# Tuning a Nanobody Against an Exophiala ABM Domain

A tyrosine on a strand marks the site on our target, an ABM domain-containing protein from Exophiala. Nearby are helical residues, several of them charged, and a loop containing methionine, arginines and proline. Every structure and binding outcome here is a computational estimate, with nothing measured in the laboratory.

Target sequence: MPIPVLVTVYPESDKVSRVEELVKWVTEEVRKNEPAVSDYRSYEGRGDEPEHTVFMIFFHIENEEELHKRKSLPHHQHIAKVTDEEQLMRRPLKYVVLNGLTQWSR

Starting nanobody: QVQLQESGGGLVQAGGSLRLSCAASGSDISGDILGWYRQAPGKEREFVAAIEGNGRTFYADSVKGRFTISRDNAKNTVYLQMNSLKPEDTAVYYCAVRPNSNPYRIYWGQGTQVTVSS

Co-folded model of the target and the binder:
């Protein structure tokens, strides 16, 4: 069974636009280079304050082995390097493995 | 599998300092993302500080310049040095570990009370 995963990205309040660019860039890299990933979507979440802005990335991945391999891939290493060098994040990424509960669509 | 025990909390006057420790057992935390969070009565738990396996640190704006997170991998321990304490820092402080081998899990300690009197 594919594993649903949610990743939350926490940009510094003055770096939101830059992090958005990187989220868009990595979305395309995942599409091209990670065939184990499916149903990939990303969202910008806004709170009451600018410092509460987050990006949320939802996807399925084939299994845990594929999930653990991702951090060694060039595009993930590039993102890690850029986010560190440019001081883009106010805290580390948060990962949650999900369990399906309900779904429907119109 | 990892078990976390915080220590070093207590009562301190404003302007004072405390050093919190969090000892881990049951698993080696070298390379893991280590963090401190806090929760004041009637408030949600909030992020305070984190340190990655490569030594990179992160701080909430409210504590920048006053608090320092560090790790001692040989002792399997993470620390929070808290200087220039304010009454607003009063909270239960929790350590957290996100394992490098399974970054989708977060393990929490039991918490230690920090009370800053004016």

Numbering runs sequentially along each chain rather than following an antibody scheme. At the outset, the binder's CDR2, helped by CDR1 and the framework, meets target Asp84 and the loop from Met89 to Pro92. Its CDR3 reaches target His68, Lys71 and the surface around Tyr95.

Each step changes the binder and is compared with the parent sequence, the best design up to that point.

## 1. What does threonine in place of Ser101 do?

This CDR3 serine hydrogen-bonds through its backbone to target His68. The variant performs about equally in silico, so the parent sequence stays. Threonine only grazes His68, suggesting that the original bond contributes little.

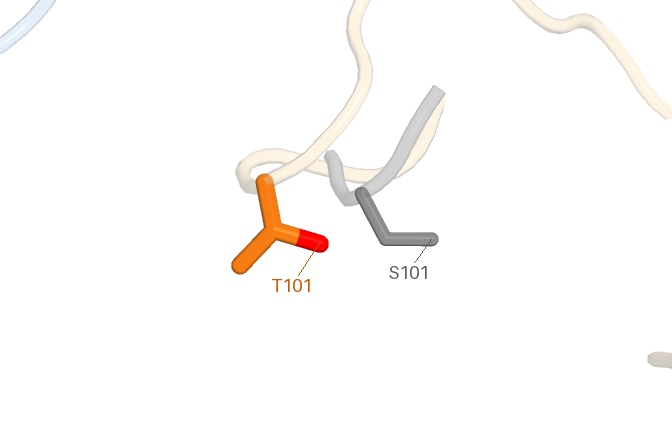
Threonine in place of Ser101, with no target residue near enough to draw; close-ups show old side chains gray, new ones orange and target residues blue. Only one of the repeated predictions is pictured each time, with dashes for its possible hydrogen bonds; a bond that most other predictions lack is treated as absent in the text.

## 2. What about tyrosine in place of Phe58, with aspartate in place of Asn102?

Phe58 in CDR2 lies against target Met89 through Pro92, while Asn102 in CDR3 just brushes target His68. The pair is expected to enhance affinity greatly and becomes the parent sequence.

Tyr58 keeps the loop contacts except Met89. Asp102 rests against His68 and hydrogen-bonds to it, while the binder's Ser101 loses its bond. A carboxylate is a good partner for histidine, but this step alone cannot divide the credit.

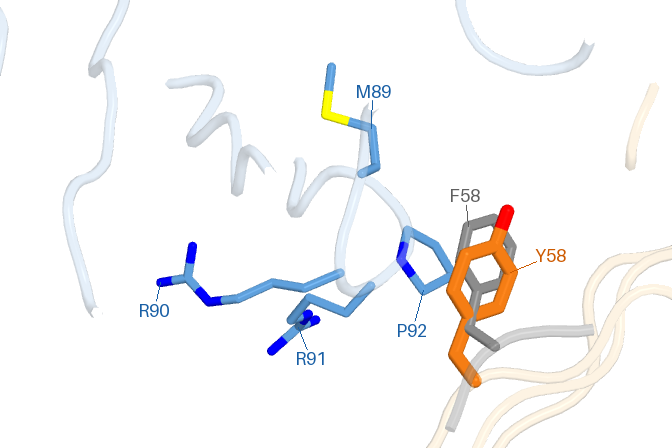
Tyrosine in place of Phe58, beside target Met89, Arg90, Arg91 and Pro92.

## 3. How does asparagine in place of Arg98 fare?

Arg98 in CDR3 leans on the target's strand residue Tyr95. The variant underperforms in silico and is set aside. Asparagine has no lasting target contact, probably because it is too short to reach the ring.

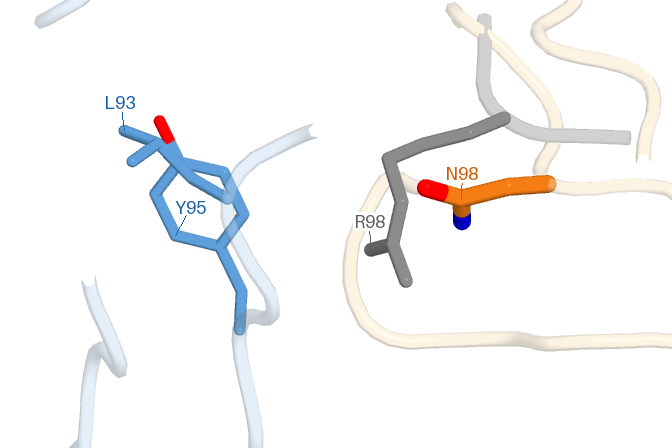
Asparagine in place of Arg98, near target Leu93 and Tyr95.

## 4. What follows from glutamate in place of Asn100 and serine in place of Asp102?

In CDR3, Asn100 hydrogen-bonds to target Lys71 through both backbone and side chain, and Asp102 holds target His68. The pair is inferior by the score and is dropped.

Glu100 forms a salt bridge with Lys71 but lacks the backbone bond, and Ser102 lets go of His68. These losses may outweigh the new charge pair.

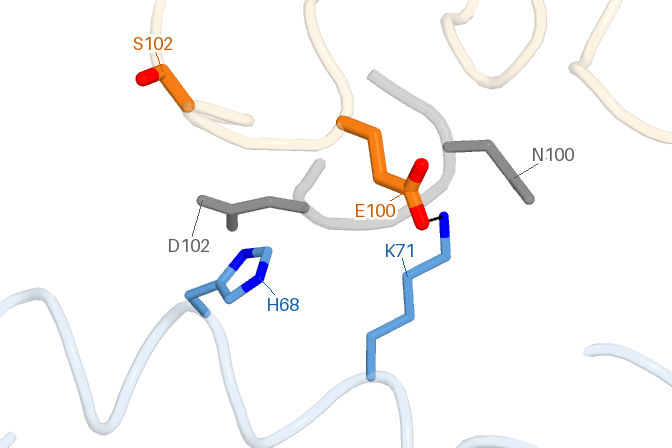
Glutamate in place of Asn100 and serine in place of Asp102, with target His68 and Lys71.

## 5. What about asparagine in place of Tyr104, with leucine in place of Arg105?

Both sit in CDR3. Tyr104 nestles against target Val5, Leu67, Arg70 and Tyr95 and hydrogen-bonds to Arg70. Arg105 lies against target His68 and hydrogen-bonds to it. Together the changes are expected to reduce affinity, and neither is kept.

The binder shifts its pose, Asn104 bonds to the backbone of target Val97, and Leu105 finds no steady partner. Losing either the ring's hydrophobic contacts or the hold on His68 could be responsible.

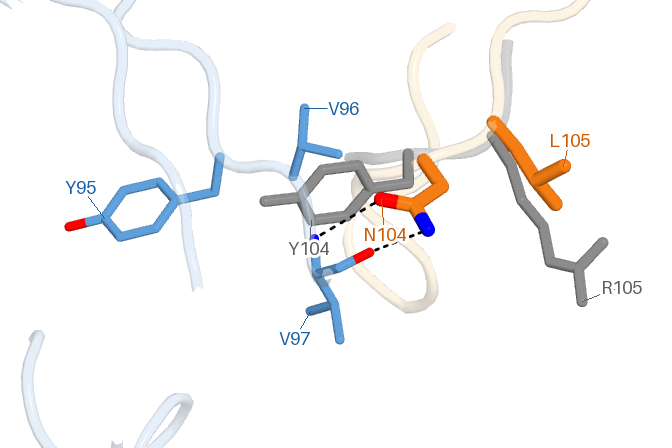
Asparagine in place of Tyr104 and leucine in place of Arg105, near target Tyr95, Val96 and Val97, with the old binder overlaid on the new pose.

## 6. What does phenylalanine in place of Tyr104 do?

This removes only the hydroxyl from the residue touching target Val5, Leu67, Arg70 and Tyr95. The variant underperforms badly in silico, leaving the parent sequence in place.

Phe104 retains Leu67 and Tyr95 but trades Val5 and Arg70 for target Val96 and Val97. The hydrogen bond to Arg70 is gone, so the hydroxyl likely helps position the ring.

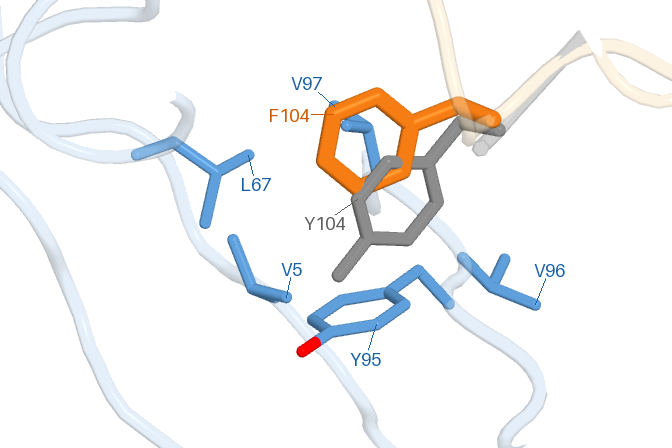
Phenylalanine in place of Tyr104, with target Val5, Leu67 and Tyr95 through Val97, and the old binder overlaid on the new pose.

## 7. How do serine in place of Arg98 and histidine in place of Tyr104 fare?

Both original residues touch target Tyr95, and Tyr104 also reaches Val5, Leu67 and Arg70. By the score, this variant is inferior and goes no further.

Ser98 makes no stable contact, and His104 touches only target Tyr95 and Val97. Both side chains are smaller and probably cover the surface less well, though their effects cannot be separated.

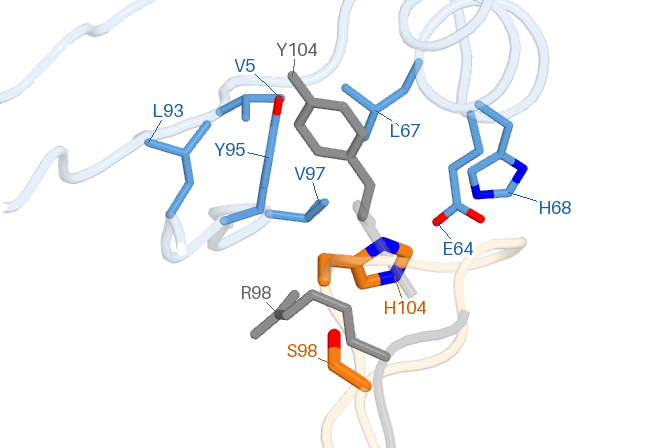
Serine in place of Arg98 and histidine in place of Tyr104, among target residues including Val5, Leu67, Tyr95 and Val97.

## 8. What happens with phenylalanine in place of Tyr58?

Tyr58 covers target Arg90, Arg91 and Pro92. Restoring the starting residue is expected to reduce affinity, so tyrosine stays.

Phe58 holds all three contacts and regains target Met89, so its own contacts do not explain the decline. The comparison does indicate that tyrosine contributes to the gain in step 2.

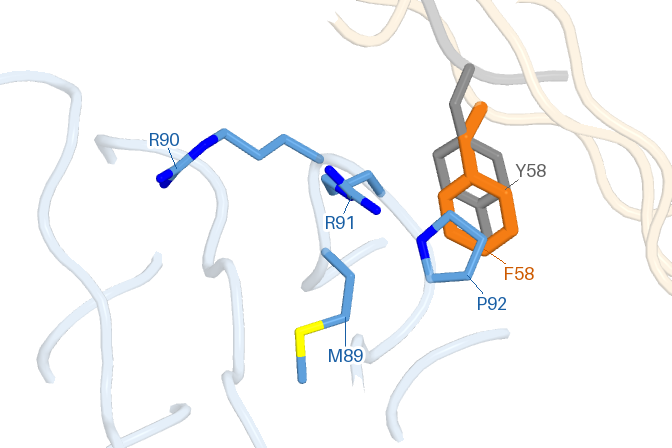
Phenylalanine in place of Tyr58, beside target Met89 through Pro92.

## 9. What does asparagine in place of Arg56 do?

Arg56 in CDR2 forms a salt bridge with target Asp84 and touches target Gln87. The variant is far inferior by the score and is discarded.

No reliable pose emerges, so new contacts cannot be described. A short, neutral amide cannot make that salt bridge, which may be an anchor for CDR2.

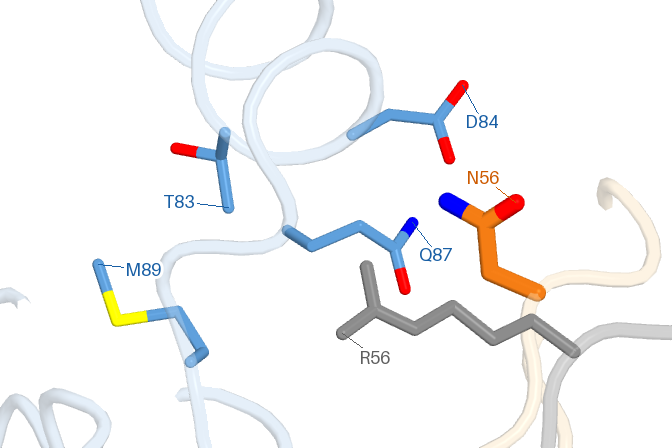
Asparagine in place of Arg56, with target Thr83, Asp84, Gln87 and Met89.

## 10. What about lysine in place of Pro103, with serine in place of Arg105?

Pro103 in CDR3 sits against target Lys71 and Tyr95, and Arg105 engages target His68. The pair underperforms in silico and is not retained.

Lys103 keeps only Tyr95, Ser105 loses touch with the target, and the binder's Asp102 loses its bond to His68. A looser loop, repulsion from Lys71 or a weaker hold on His68 could each contribute.

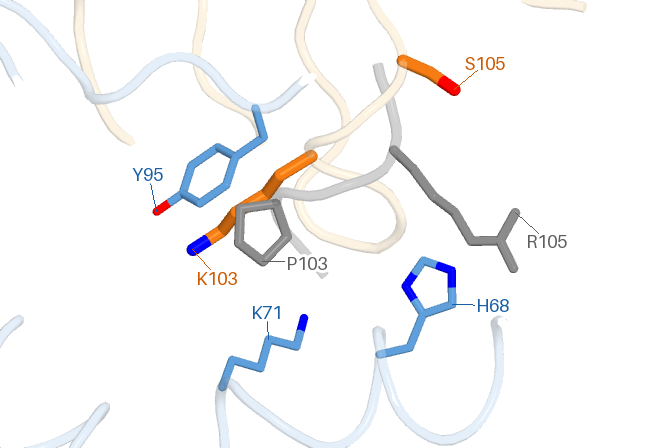
Lysine in place of Pro103 and serine in place of Arg105, with target His68, Lys71 and Tyr95.

## 11. How does glutamine in place of Arg98 fare?

Arg98 rests on target Tyr95. This variant outperforms the parent sequence in silico and replaces it.

Gln98 preserves the contact, apparently having the reach that asparagine and serine lack. The contacts do not explain its advantage over arginine, though shedding positive charge near a lysine- and arginine-bearing site might help.

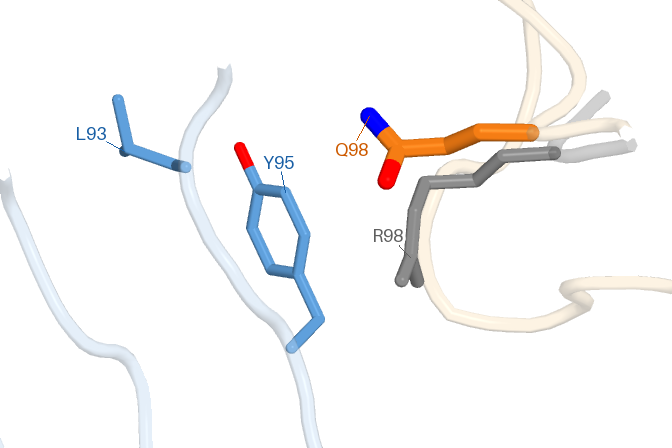
Glutamine in place of Arg98, near target Leu93 and Tyr95.

## 12. What follows from phenylalanine in place of Tyr58 and tyrosine in place of Arg105?

Tyr58 lies along target Arg90 through Pro92, and Arg105 bonds to target His68. Affinity is expected to fall, so both changes are dropped.

Phe58 exchanges Arg90 for target Met89, while Tyr105 leaves His68 and merely skims target Glu64. Phenylalanine alone underperforms in step 8, so the cost of Tyr105 is uncertain.

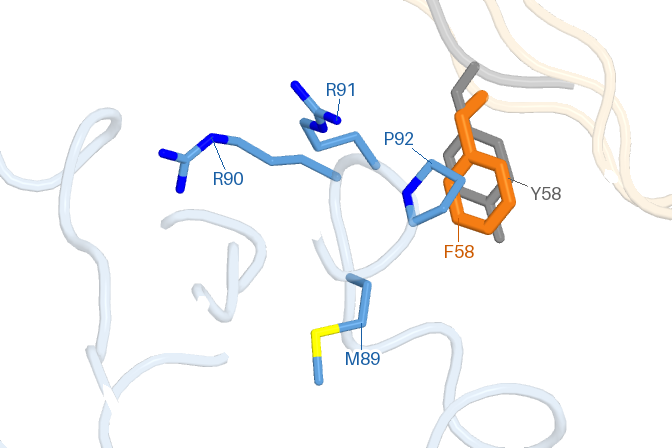
Phenylalanine in place of Tyr58, against target Met89 through Pro92.

## 13. What about tryptophan in place of Asn100, with histidine in place of Arg105?

The original residues hydrogen-bond to target Lys71 and His68, respectively. The pair is expected to reduce affinity sharply and is set aside.

Trp100 leans on Lys71 without hydrogen bonds, and His105 has no persistent contact. Bulk seems a poor substitute for polar pairing along this helix, although either change could dominate.

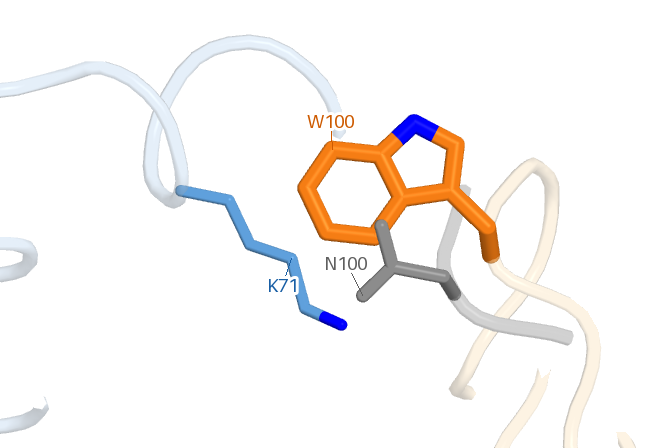
Tryptophan in place of Asn100, beside target Lys71, with the old binder overlaid on the new pose.

## 14. How do proline in place of Ala50 and leucine in place of Tyr58 fare?

Both CDR2 residues touch target Pro92, and Tyr58 also covers Arg90 and Arg91. In silico the variant underperforms by a wide margin, and it is discarded.

Its placement is too uncertain to read contacts from. Proline may distort the binder's backbone, and leucine lacks a flat ring to lay against the target loop.

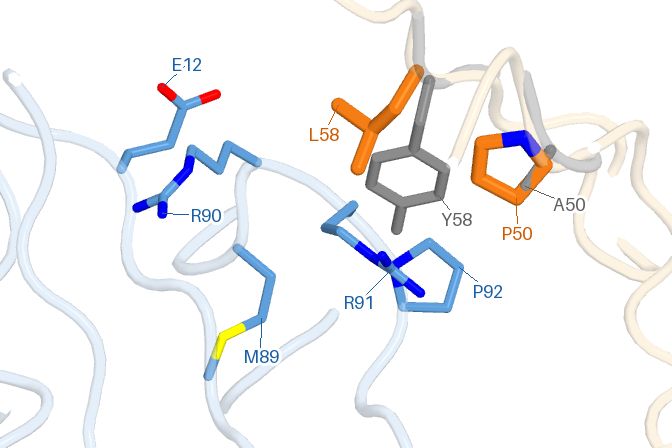
Proline in place of Ala50 and leucine in place of Tyr58, overlaid on the earlier pose, with target Glu12 and Met89 through Pro92.

## 15. What does aspartate in place of Asn100 do?

Asn100 makes backbone and side-chain hydrogen bonds to target Lys71. The variant is superior by the score and becomes the parent sequence.

Asp100 keeps the backbone bond and forms a salt bridge with Lys71. It probably helps by adding a complementary charge at nearly the same size, whereas the glutamate variant in step 4 loses the backbone bond.

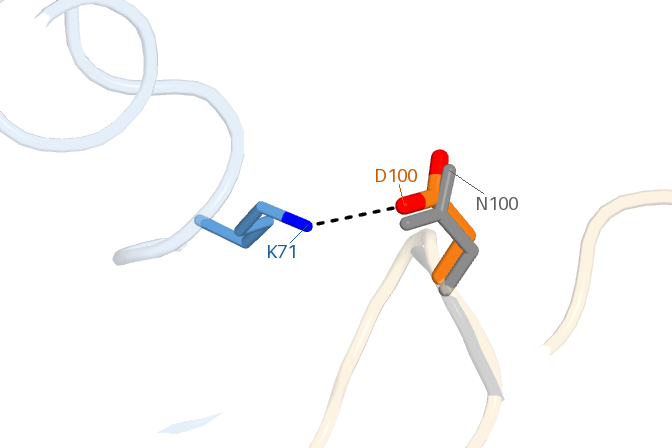
Aspartate in place of Asn100, beside target Lys71.

## 16. What about threonine in place of Asp102, with serine in place of Arg105?

Both original residues lie against target His68, and Asp102 hydrogen-bonds to it. The pair is expected to reduce affinity and is not kept.

Thr102 scarcely reaches His68, and Ser105 has no steady partner. Weakening both contacts with the histidine is a plausible cause.

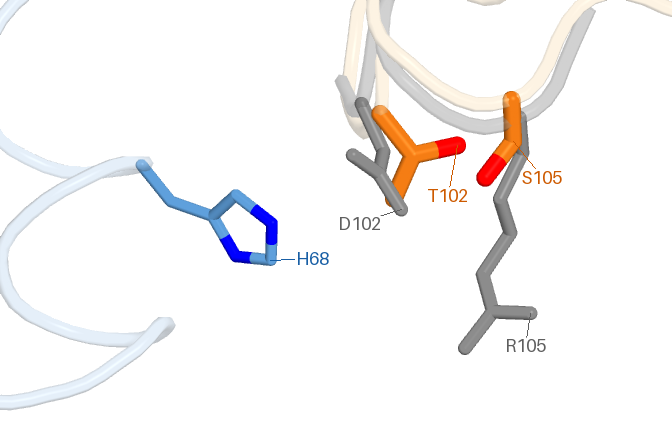
Threonine in place of Asp102 and serine in place of Arg105, near target His68, with the old binder overlaid on the new pose.

## 17. What happens with asparagine in place of Asp102?

This restores the starting residue where aspartate bonds to target His68. The variant underperforms in silico, so aspartate remains.

Asn102 only brushes the histidine. Since the two side chains are similar in size, the carboxylate likely secures the contact, supporting a role for Asp102 in step 2.

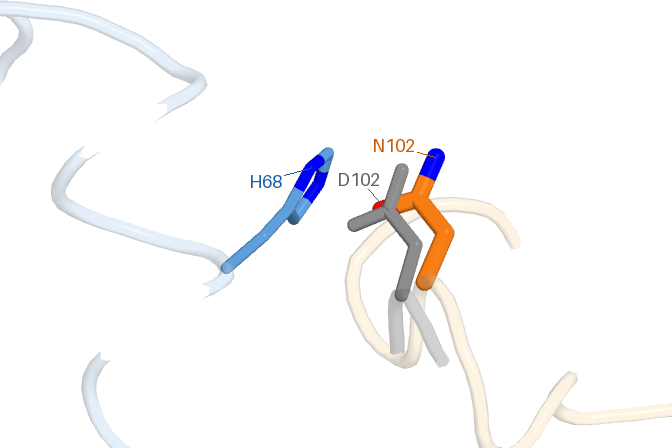
Asparagine in place of Asp102, near target His68, with the old binder overlaid on the new pose.

## 18. How does isoleucine in place of Arg105 fare?

In this parent sequence, Arg105 rests against target His68. The variant is much inferior by the score and is dropped.

Ile105 makes no lasting target contact, and the binder's Asn54 and Gln98 lose their contacts with target Asp84 and Tyr95. Arginine's long, polar side chain may therefore steady the wider interface.

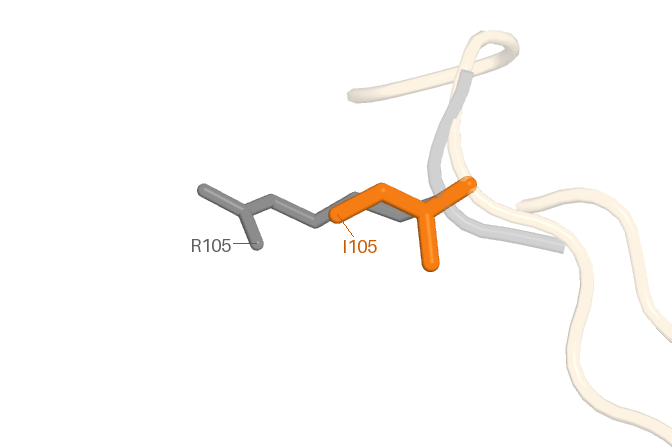
Isoleucine in place of Arg105, with the old binder overlaid on the new pose and no target residue near enough to draw.

## What the predictions favor

The best design comes from step 15 and carries Tyr58, Gln98, Asp100 and Asp102. It far outperforms the starting nanobody in silico, with a confidently predicted interface.

Final nanobody: QVQLQESGGGLVQAGGSLRLSCAASGSDISGDILGWYRQAPGKEREFVAAIEGNGRTYYADSVKGRFTISRDNAKNTVYLQMNSLKPEDTAVYYCAVQPDSDPYRIYWGQGTQVTVSS

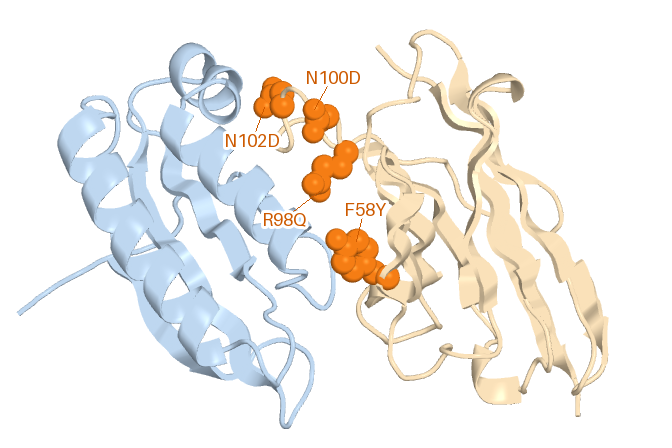
The final complex, with the target pale blue, the binder pale orange and side chains that differ from the start as orange spheres.

Along the target's helices, the predictions favor complementary polar partners: binder Asp100 for Lys71, Asp102 and Arg105 for His68, and Arg56 for Asp84. They also favor two binder tyrosines, Tyr58 over target Arg90 through Pro92, and Tyr104 against target Val5, Leu67 and Tyr95 with a hydrogen bond to Arg70. Binder position 98 does best with glutamine, neutral yet long enough to reach Tyr95. Binder Ala50 and Pro103 are sensible to keep, although each is changed only in a pair.

The predictions argue against removing either tyrosine hydroxyl, shortening position 98 to asparagine, neutralizing Arg56 or Asp102, and trading Arg105 for a hydrophobic side chain.